# Nanobody design against a DUF433 domain-containing protein from Pedobacter

Target sequence: MKSQESKLLERITFIPGLMGGKPTIRGNRFTVIDIMELLSSGMTHEQILEEHPILEADDIKAALVFSTKQLRDEYVSSPVFQTIQKYNFVLKFPAINLQEI

Starting nanobody: QVQLQESGGGSVQAGGSLKLSCAASGRTSEIALMGWFRQAPGQDREFVATIRRRGKTEYADSVKGRFTISRDNAKNTGYLQMNSLKPEDTAVYYCAAARSSLSTEEDSFDYWGQGTQVTVSS

This is the structural model for those sequences.
Amino acid sequence: MKSQESKLLERITFIPGLMGGKPTIRGNRFTVIDIMELLSSGMTHEQILEEHPILEADDIKAALVFSTKQLRDEYVSSPVFQTIQKYNFVLKFPAINLQEI
Amino acid sequence: QVQLQESGGGSVQAGGSLKLSCAASGRTSEIALMGWFRQAPGQDREFVATIRRRGKTEYADSVKGRFTISRDNAKNTGYLQMNSLKPEDTAVYYCAAARSSLSTEEDSFDYWGQGTQVTVSS
Repeated sequence: MKSQESKLLERITFIPGLMGGKPTIRGNRFTVIDIMELLSSGMTHEQILEEHPILEADDIKAALVFSTKQLRDEYVSSPVFQTIQKYNFVLKFPAINLQEI
Repeated sequence: QVQLQESGGGSVQAGGSLKLSCAASGRTSEIALMGWFRQAPGQDREFVATIRRRGKTEYADSVKGRFTISRDNAKNTGYLQMNSLKPEDTAVYYCAAARSSLSTEEDSFDYWGQGTQVTVSS
């Protein structure tokens, strides 16, 4: 049985050759980033749907869920984040050299 | 994919009027913005007007009060009514469409027509 979140994420597509392989909405020429930029510009969900008839309300929810998941995974697994944690550890415990860990 | 076809260009004397049309075909549900740009010989392409699906418009200062952009969403067609034409309006006019309503900058337009010549003689 699929969760509501899992069903929403099925709307996110990765199709070679479509929008450079970026995450797209149900195989259309519309990306998760496009939705996030519209939201950050101050548009309401209703305004976005009025202007973009290719979109459905759950597409906006799917973009938000996907972006949150990507940020969560990137924060923990990022090489930049891992490097920062190493430096913070060294600063906090200077007797321990992280390069030897 | 979306295809745009302009029509209605031609020659007219200064003070005259022309109405350009832009018929969109293909996946027209992708279209959020429709717009018109123009390019005179040796010049950069310049913004003329845009219209959102719900009718909000923007115009270049040089055409305000003389040009009117409109669209018929049911026919997937945009229009540019050009009144009080001047020799300076002579250019190739391009219809353009954008999949996102975020920006009206030229670079944000995803689809372009082949252009139609407008010539205004003095």

All structures and outcomes described here were computational predictions, judged at the binding interface and not measured.

## R54D/L102M

I'd call R54D/L102M a heavy loser for predicted binding, and the starting nanobody remained the current lead. In the binder, CDR2's R54 had packed against target E50 and E51, forming a salt bridge with E50, while CDR3's L102 had rested on the target's helical E37 and L38. The mutant could not be placed reliably. Aspartate beside glutamates probably brought repulsion, although methionine may have contributed to the loss.

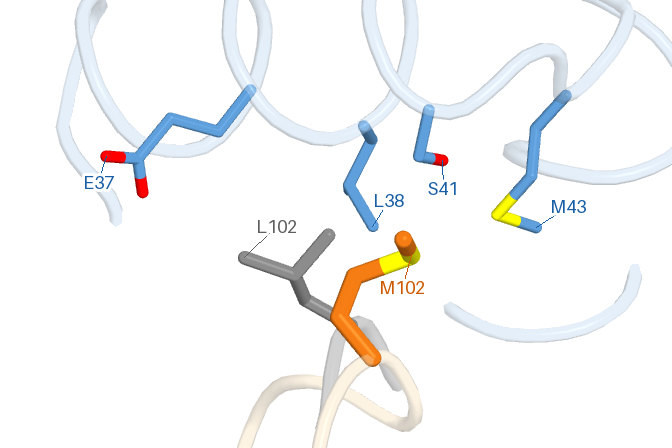
L102M is overlaid on the earlier pose beside target E37, L38, S41 and M43, with the old side chain gray, the new one orange and target residues blue. The close-ups each come from a single predicted structure, whose polar contacts are dashed; only those that persist from model to model count as bonds in the text.

## E30D/S108A

Binding was modelled for E30D/S108A, which hurt it badly. Binder E30, in CDR1, had packed against target loop residue R29 and formed a salt bridge with it, whereas S108 in CDR3 had no consistent contact. No dependable pose emerged. Aspartate kept the charge but was a carbon shorter, so reach may have mattered, though an indirect effect of S108A was also possible.

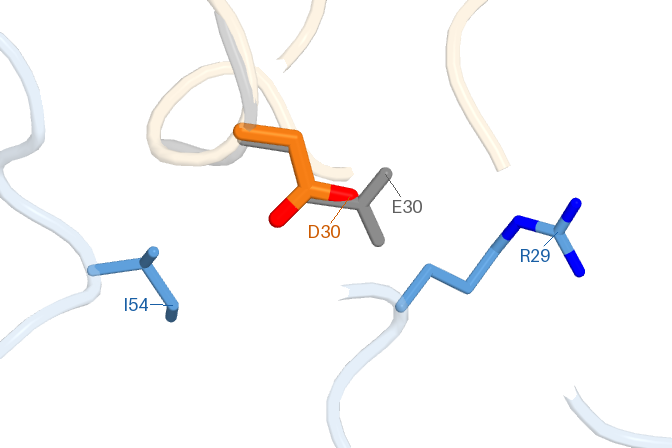
E30D is shown with target R29 and I54.

## S29P/E30R

Following S29P/E30R, the predicted complex was far less stable, and its geometry was uncertain. Binder S29, in CDR1, had only brushed target P53 and I54. Proline could have constrained the binder's loop, while E30R replaced the salt-bridge partner of target R29 with a like charge.

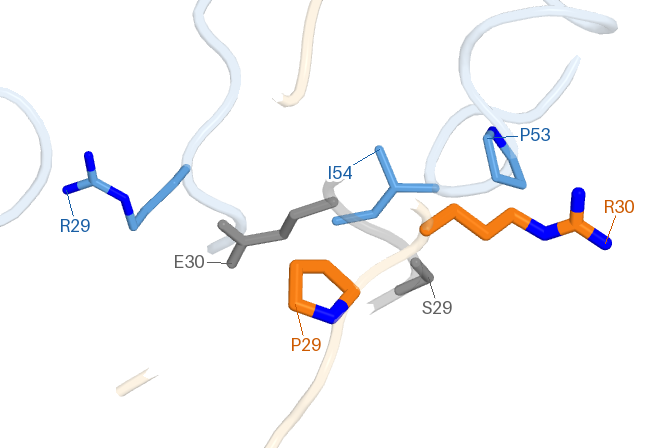
S29P/E30R is overlaid on the earlier pose near target R29, P53 and I54.

## S29A/S101T

With S29A/S101T, the binder was predicted to underperform the current lead by a wide margin. Its A29 grazed target P53 and I54 as serine had. In CDR3, S101 had hydrogen-bonded to target H52 through both backbone and side chain. T101 kept the backbone bond and packed against target E51 and H52, but lost the side-chain bond, perhaps because the added methyl group turned its hydroxyl away.

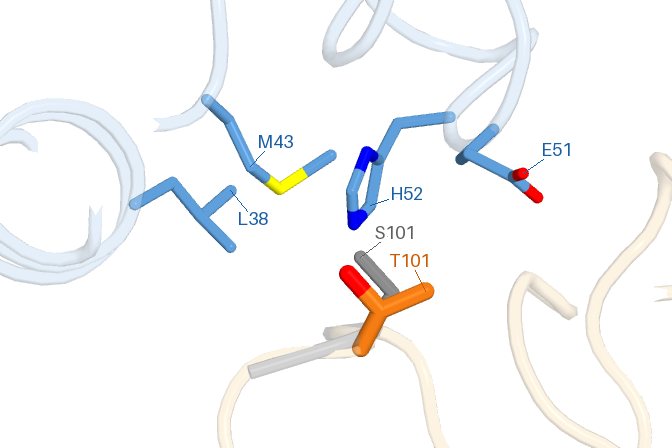
S101T is shown with target L38, M43, E51 and H52.

## S100G/Y111K

I'd call S100G/Y111K a major setback for computed binding. In CDR3, S100 had lightly touched target F30, L38 and H52, and Y111 had hydrogen-bonded to target R29. The mutant had no trustworthy placement. Glycine may have loosened the loop, and lysine would have brought positive charge near the target's arginine.

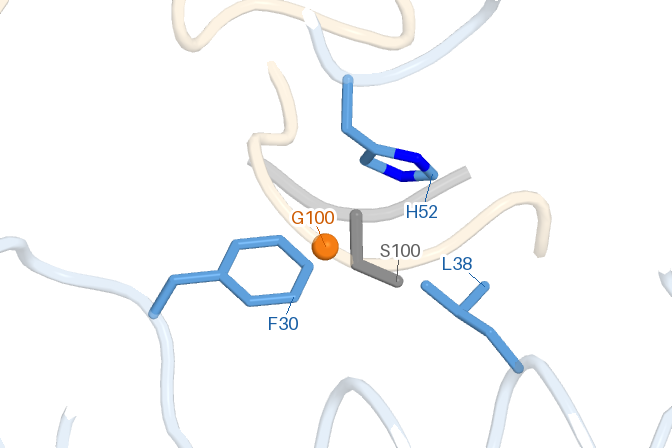
S100G is overlaid on the earlier pose beside target F30, L38 and H52.

## R52N/R53M

Binding was evaluated for R52N/R53M, which was predicted to hurt it severely. In CDR2, R52 had leaned on target E51, while R53 had bonded to E51 through its backbone and packed against target P53. The new contacts could not be established. Removing both positive charges beside the target's acidic E50 and E51 was a plausible cause.

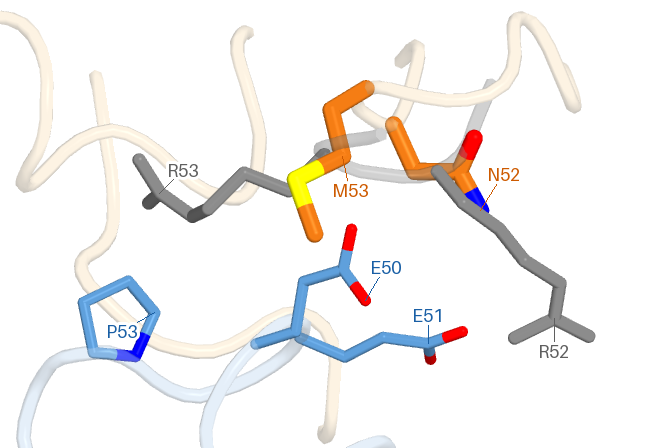
R52N/R53M is shown with target E50, E51 and P53.

## S101Q

Following S101Q, the modelled complex was much less stable and lacked a well-defined pose. This substitution isolated binder position 101, where serine had hydrogen-bonded to target H52. Glutamine could also form hydrogen bonds, but was probably too long for a site suited to a small hydroxyl close to the backbone.

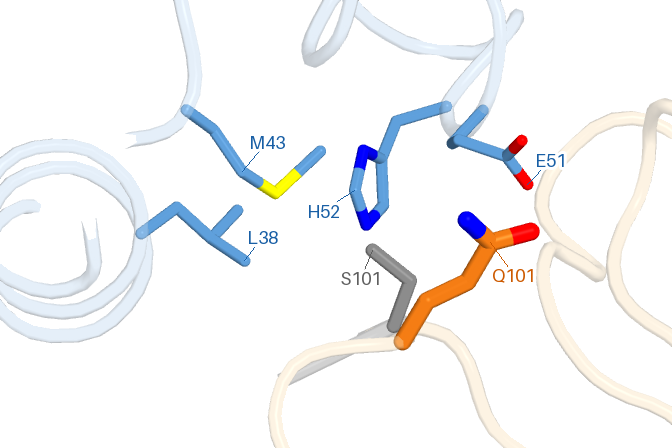
S101Q is overlaid on the earlier pose near target L38, M43, E51 and H52.

## R54W/R99K

The R54W/R99K binder fell far short of the current lead in the predictions, with no reliable placement. Its R99, in CDR3, had packed against target M19 and R29 and formed a salt bridge with target D34, despite the like charge of R29 nearby. Lysine lacked arginine's reach and flat guanidinium group, while R54W removed the charge paired with target E50. Either could have been responsible.

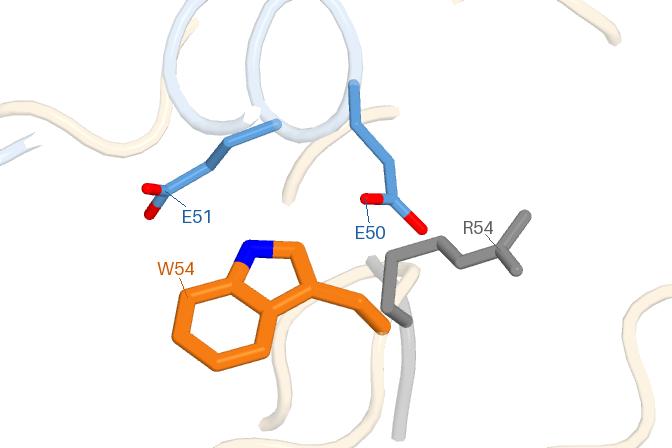
R54W is shown with target E50 and E51.

## S29G/L102G

I'd call S29G/L102G a loser for predicted binding, by a large margin. Binder S29 had made little contact, but L102 had covered target E37 and L38. No convincing pose was found. Losing leucine's nonpolar surface was a likely cost, and the glycines may also have made both loops too flexible.

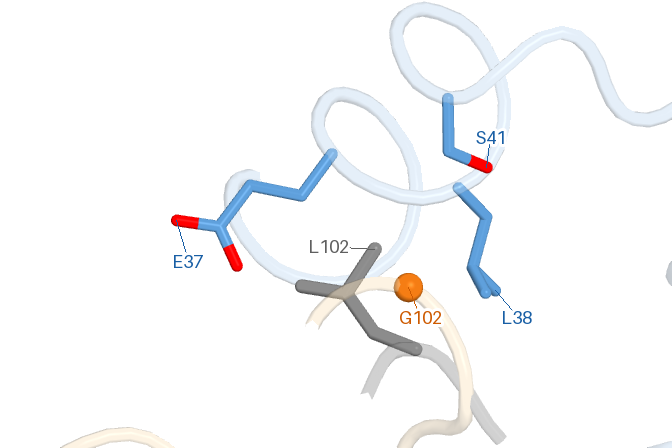
L102G is shown with target E37, L38 and S41.

## S29G/R99F

Binding was computed for S29G/R99F, which hurt it greatly and left the pose unresolved. Phenylalanine at binder position 99 might have packed against target M19, but could not replace the salt bridge to target D34. S29G's share of the loss remained unknown because it was never tried alone.

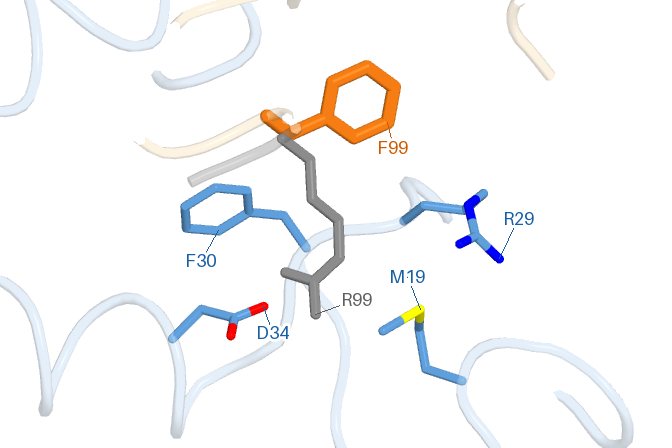
R99F is overlaid on the earlier pose beside target M19, R29, F30 and D34.

## S100L/S101T

Following S100L/S101T, the predicted complex was less stable. Binder L100 packed against target F30, D34, L38 and H52, where serine had made only glancing contact, but T101 no longer hydrogen-bonded to H52. Elsewhere, binder A32 lost its packing on H52, and binder R27 moved against the like-charged target R29, while binder R99's charge moved clear of it. Added nonpolar contact apparently did not offset the disruption around H52.

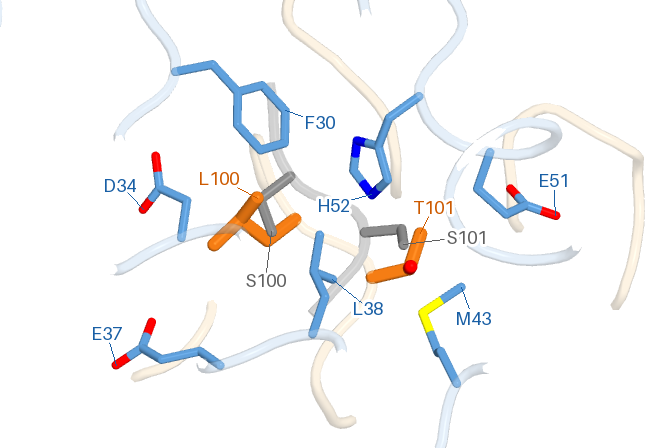
S100L/S101T is shown with target F30, D34, E37, L38, M43, E51 and H52.

## D110Y

With D110Y, the binder was predicted to underperform the current lead badly. D110, in CDR3, had no persistent target contact, yet the mutant could not be positioned with confidence. The contacts did not explain this result; the aspartate may have helped shape its own loop.

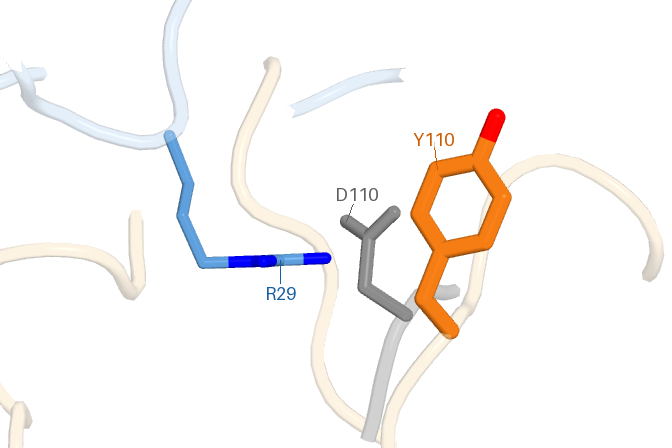
D110Y is shown with target R29.

## S29R/R54K

I'd call S29R/R54K a winner for predicted binding, and it became the current lead. Where serine had hardly made contact, binder R29 hydrogen-bonded to the backbone of target P53, packed against target I54 and formed a backbone-to-backbone bond with it. Binder K54 still packed against target E50 and E51, exchanging the E50 salt bridge for a bond from its backbone to E51. Binder A32 and R52 lost their packing on target H52 and E51, respectively. Engaging the target loop while retaining CDR2's charge may have outweighed those losses, but neither substitution was tested separately.

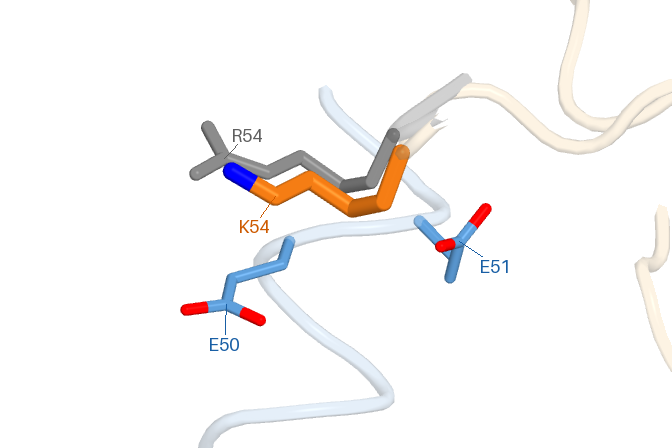
R54K is shown with target E50 and E51.

## A32S/Y111W

Binding was modelled for A32S/Y111W, which helped it, so both substitutions joined the current lead. In CDR1, A32 had only skimmed target E51 and H52. S32 hydrogen-bonded to E51's backbone and to H52, and packed against the histidine. Binder W111 gave up tyrosine's hydrogen bond and scarcely reached target R29. Binder E30 also gained a bond to that arginine's backbone, and binder R99 gained packing on target F30. The new hydroxyl offered a plausible explanation, though the gain belonged to the pair.

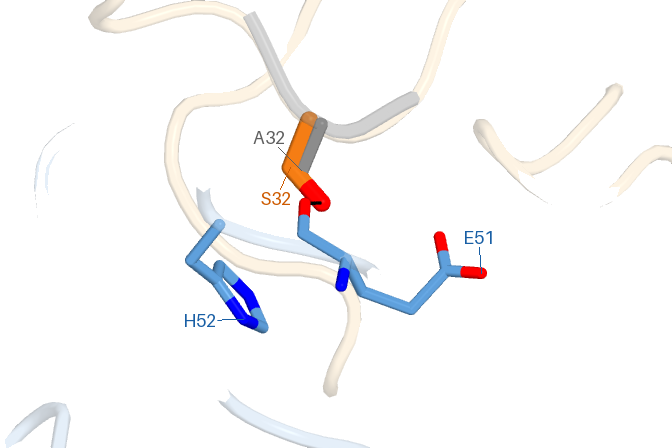
A32S is shown with target E51 and H52.

## E30P/K54Y

Following E30P/K54Y, the computed complex was far less stable than the current lead's, with no settled pose. Proline could not reproduce binder E30's side-chain bond to the backbone of target R29, and may have distorted CDR1. Tyrosine removed the positive charge facing target E50 and E51, another likely cost.

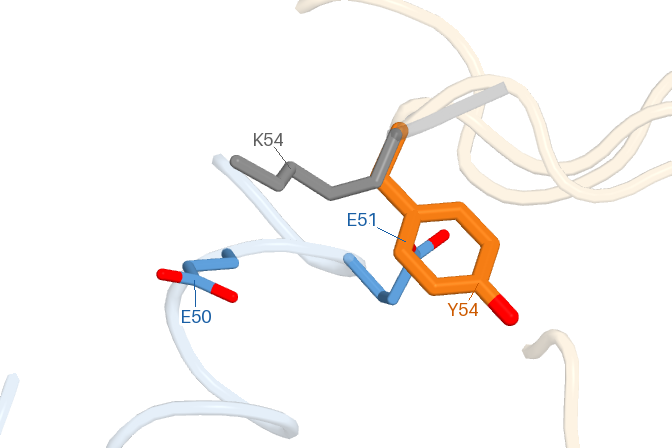
K54Y is overlaid on the earlier pose near target E50 and E51.

## R52K/L102Y

The R52K/L102Y binder was predicted to perform about like the current lead, and was not carried forward. Its K52 packed against target E51, as R52 again did in the current lead. Its Y102 stayed on target E37 but traded L38 for S41, while binder E30 lost its bond to the backbone of target R29. Keeping a positive charge and a bulky side chain seemed sufficient, although opposing effects could have cancelled.

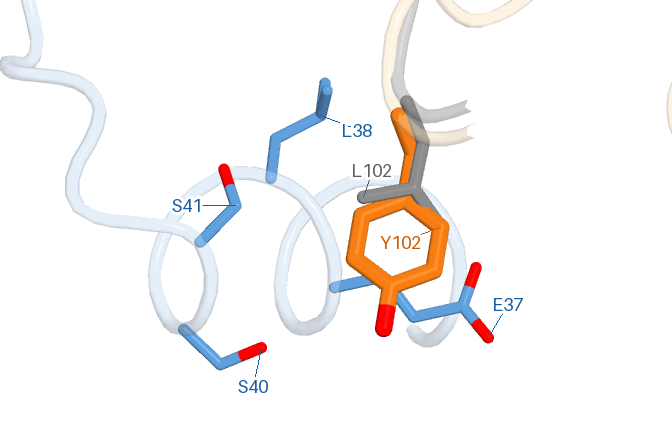
L102Y is shown with target E37, L38, S40 and S41.

## R53F

I'd call R53F a winner for modelled binding, and it entered the current lead. Like arginine, binder F53 bonded through its backbone to target E51 and packed against target E51 and P53. Binder S32 lost its hydrogen bond to target H52, so the contacts alone did not explain the gain. An aromatic ring may have fitted the proline better than a flexible, charged chain did.

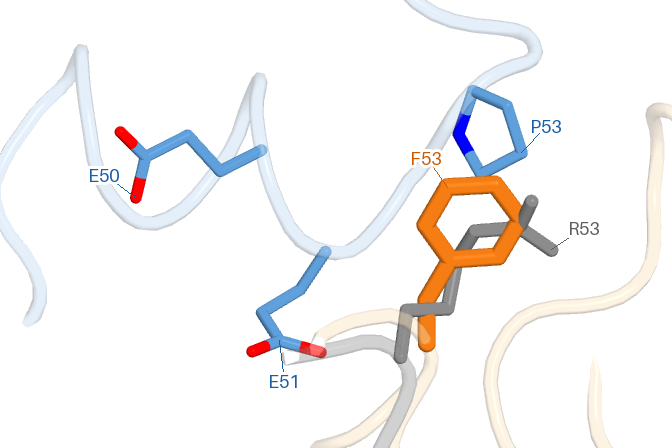
R53F is shown with target E50, E51 and P53.

## S32Y/K54V

Binding was evaluated for S32Y/K54V, which was predicted to hurt it sharply, leaving the current lead unchanged. The mutant yielded no credible pose. Binder S32 had bonded to the backbone of target E51 and nestled against H52, where tyrosine was probably too large. Valine lacked binder K54's length and charge beside target E50 and E51.

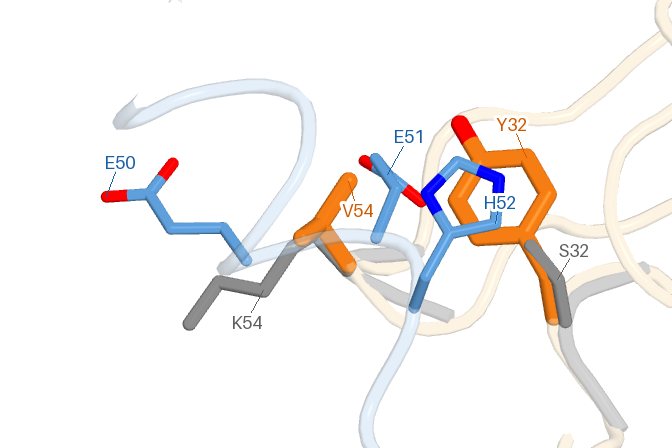
S32Y/K54V is overlaid on the earlier pose beside target E50, E51 and H52.

## S29R/A32S/R53F/R54K/Y111W

The best design carried S29R/A32S/R53F/R54K/Y111W. It was predicted to bind far better than the starting nanobody, with a confidently modelled interface.

Final sequence: QVQLQESGGGSVQAGGSLKLSCAASGRTREISLMGWFRQAPGQDREFVATIRFKGKTEYADSVKGRFTISRDNAKNTGYLQMNSLKPEDTAVYYCAAARSSLSTEEDSFDWWGQGTQVTVSS

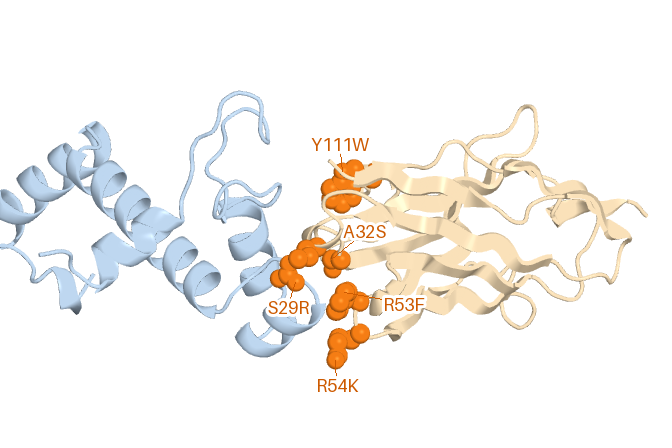
The final complex is shown with the target pale blue, the binder pale orange and the side chains that differ from the start as orange spheres.

The predictions favored a binder that gripped the target's E50 to I54 stretch, where a helix gave way to a loop. Binder positions 52 and 54 suited arginine or lysine beside the glutamates, while position 53 did better with phenylalanine against target E51 and P53. Small serines at binder positions 32 and 101 suited the space around target H52, and binder R29 bonded to the backbone of target P53 and I54.

Across the rest of the site, the favored design kept binder E30 against target R29, binder R99 in a salt bridge with target D34, and binder L102 over target E37 and L38, with tyrosine tolerated there alongside R52K. In the final model, binder W111 packed against target R29 and binder R27 hydrogen-bonded to target N28.

The clearest things to avoid were S101Q and D110Y, each costly alone. The predictions also disfavored mutants that replaced binder E30 or R99, removed the positive charge at 54, or introduced threonine at 101, tyrosine at 32 or glycines in the contacting loops, although that evidence came from paired substitutions.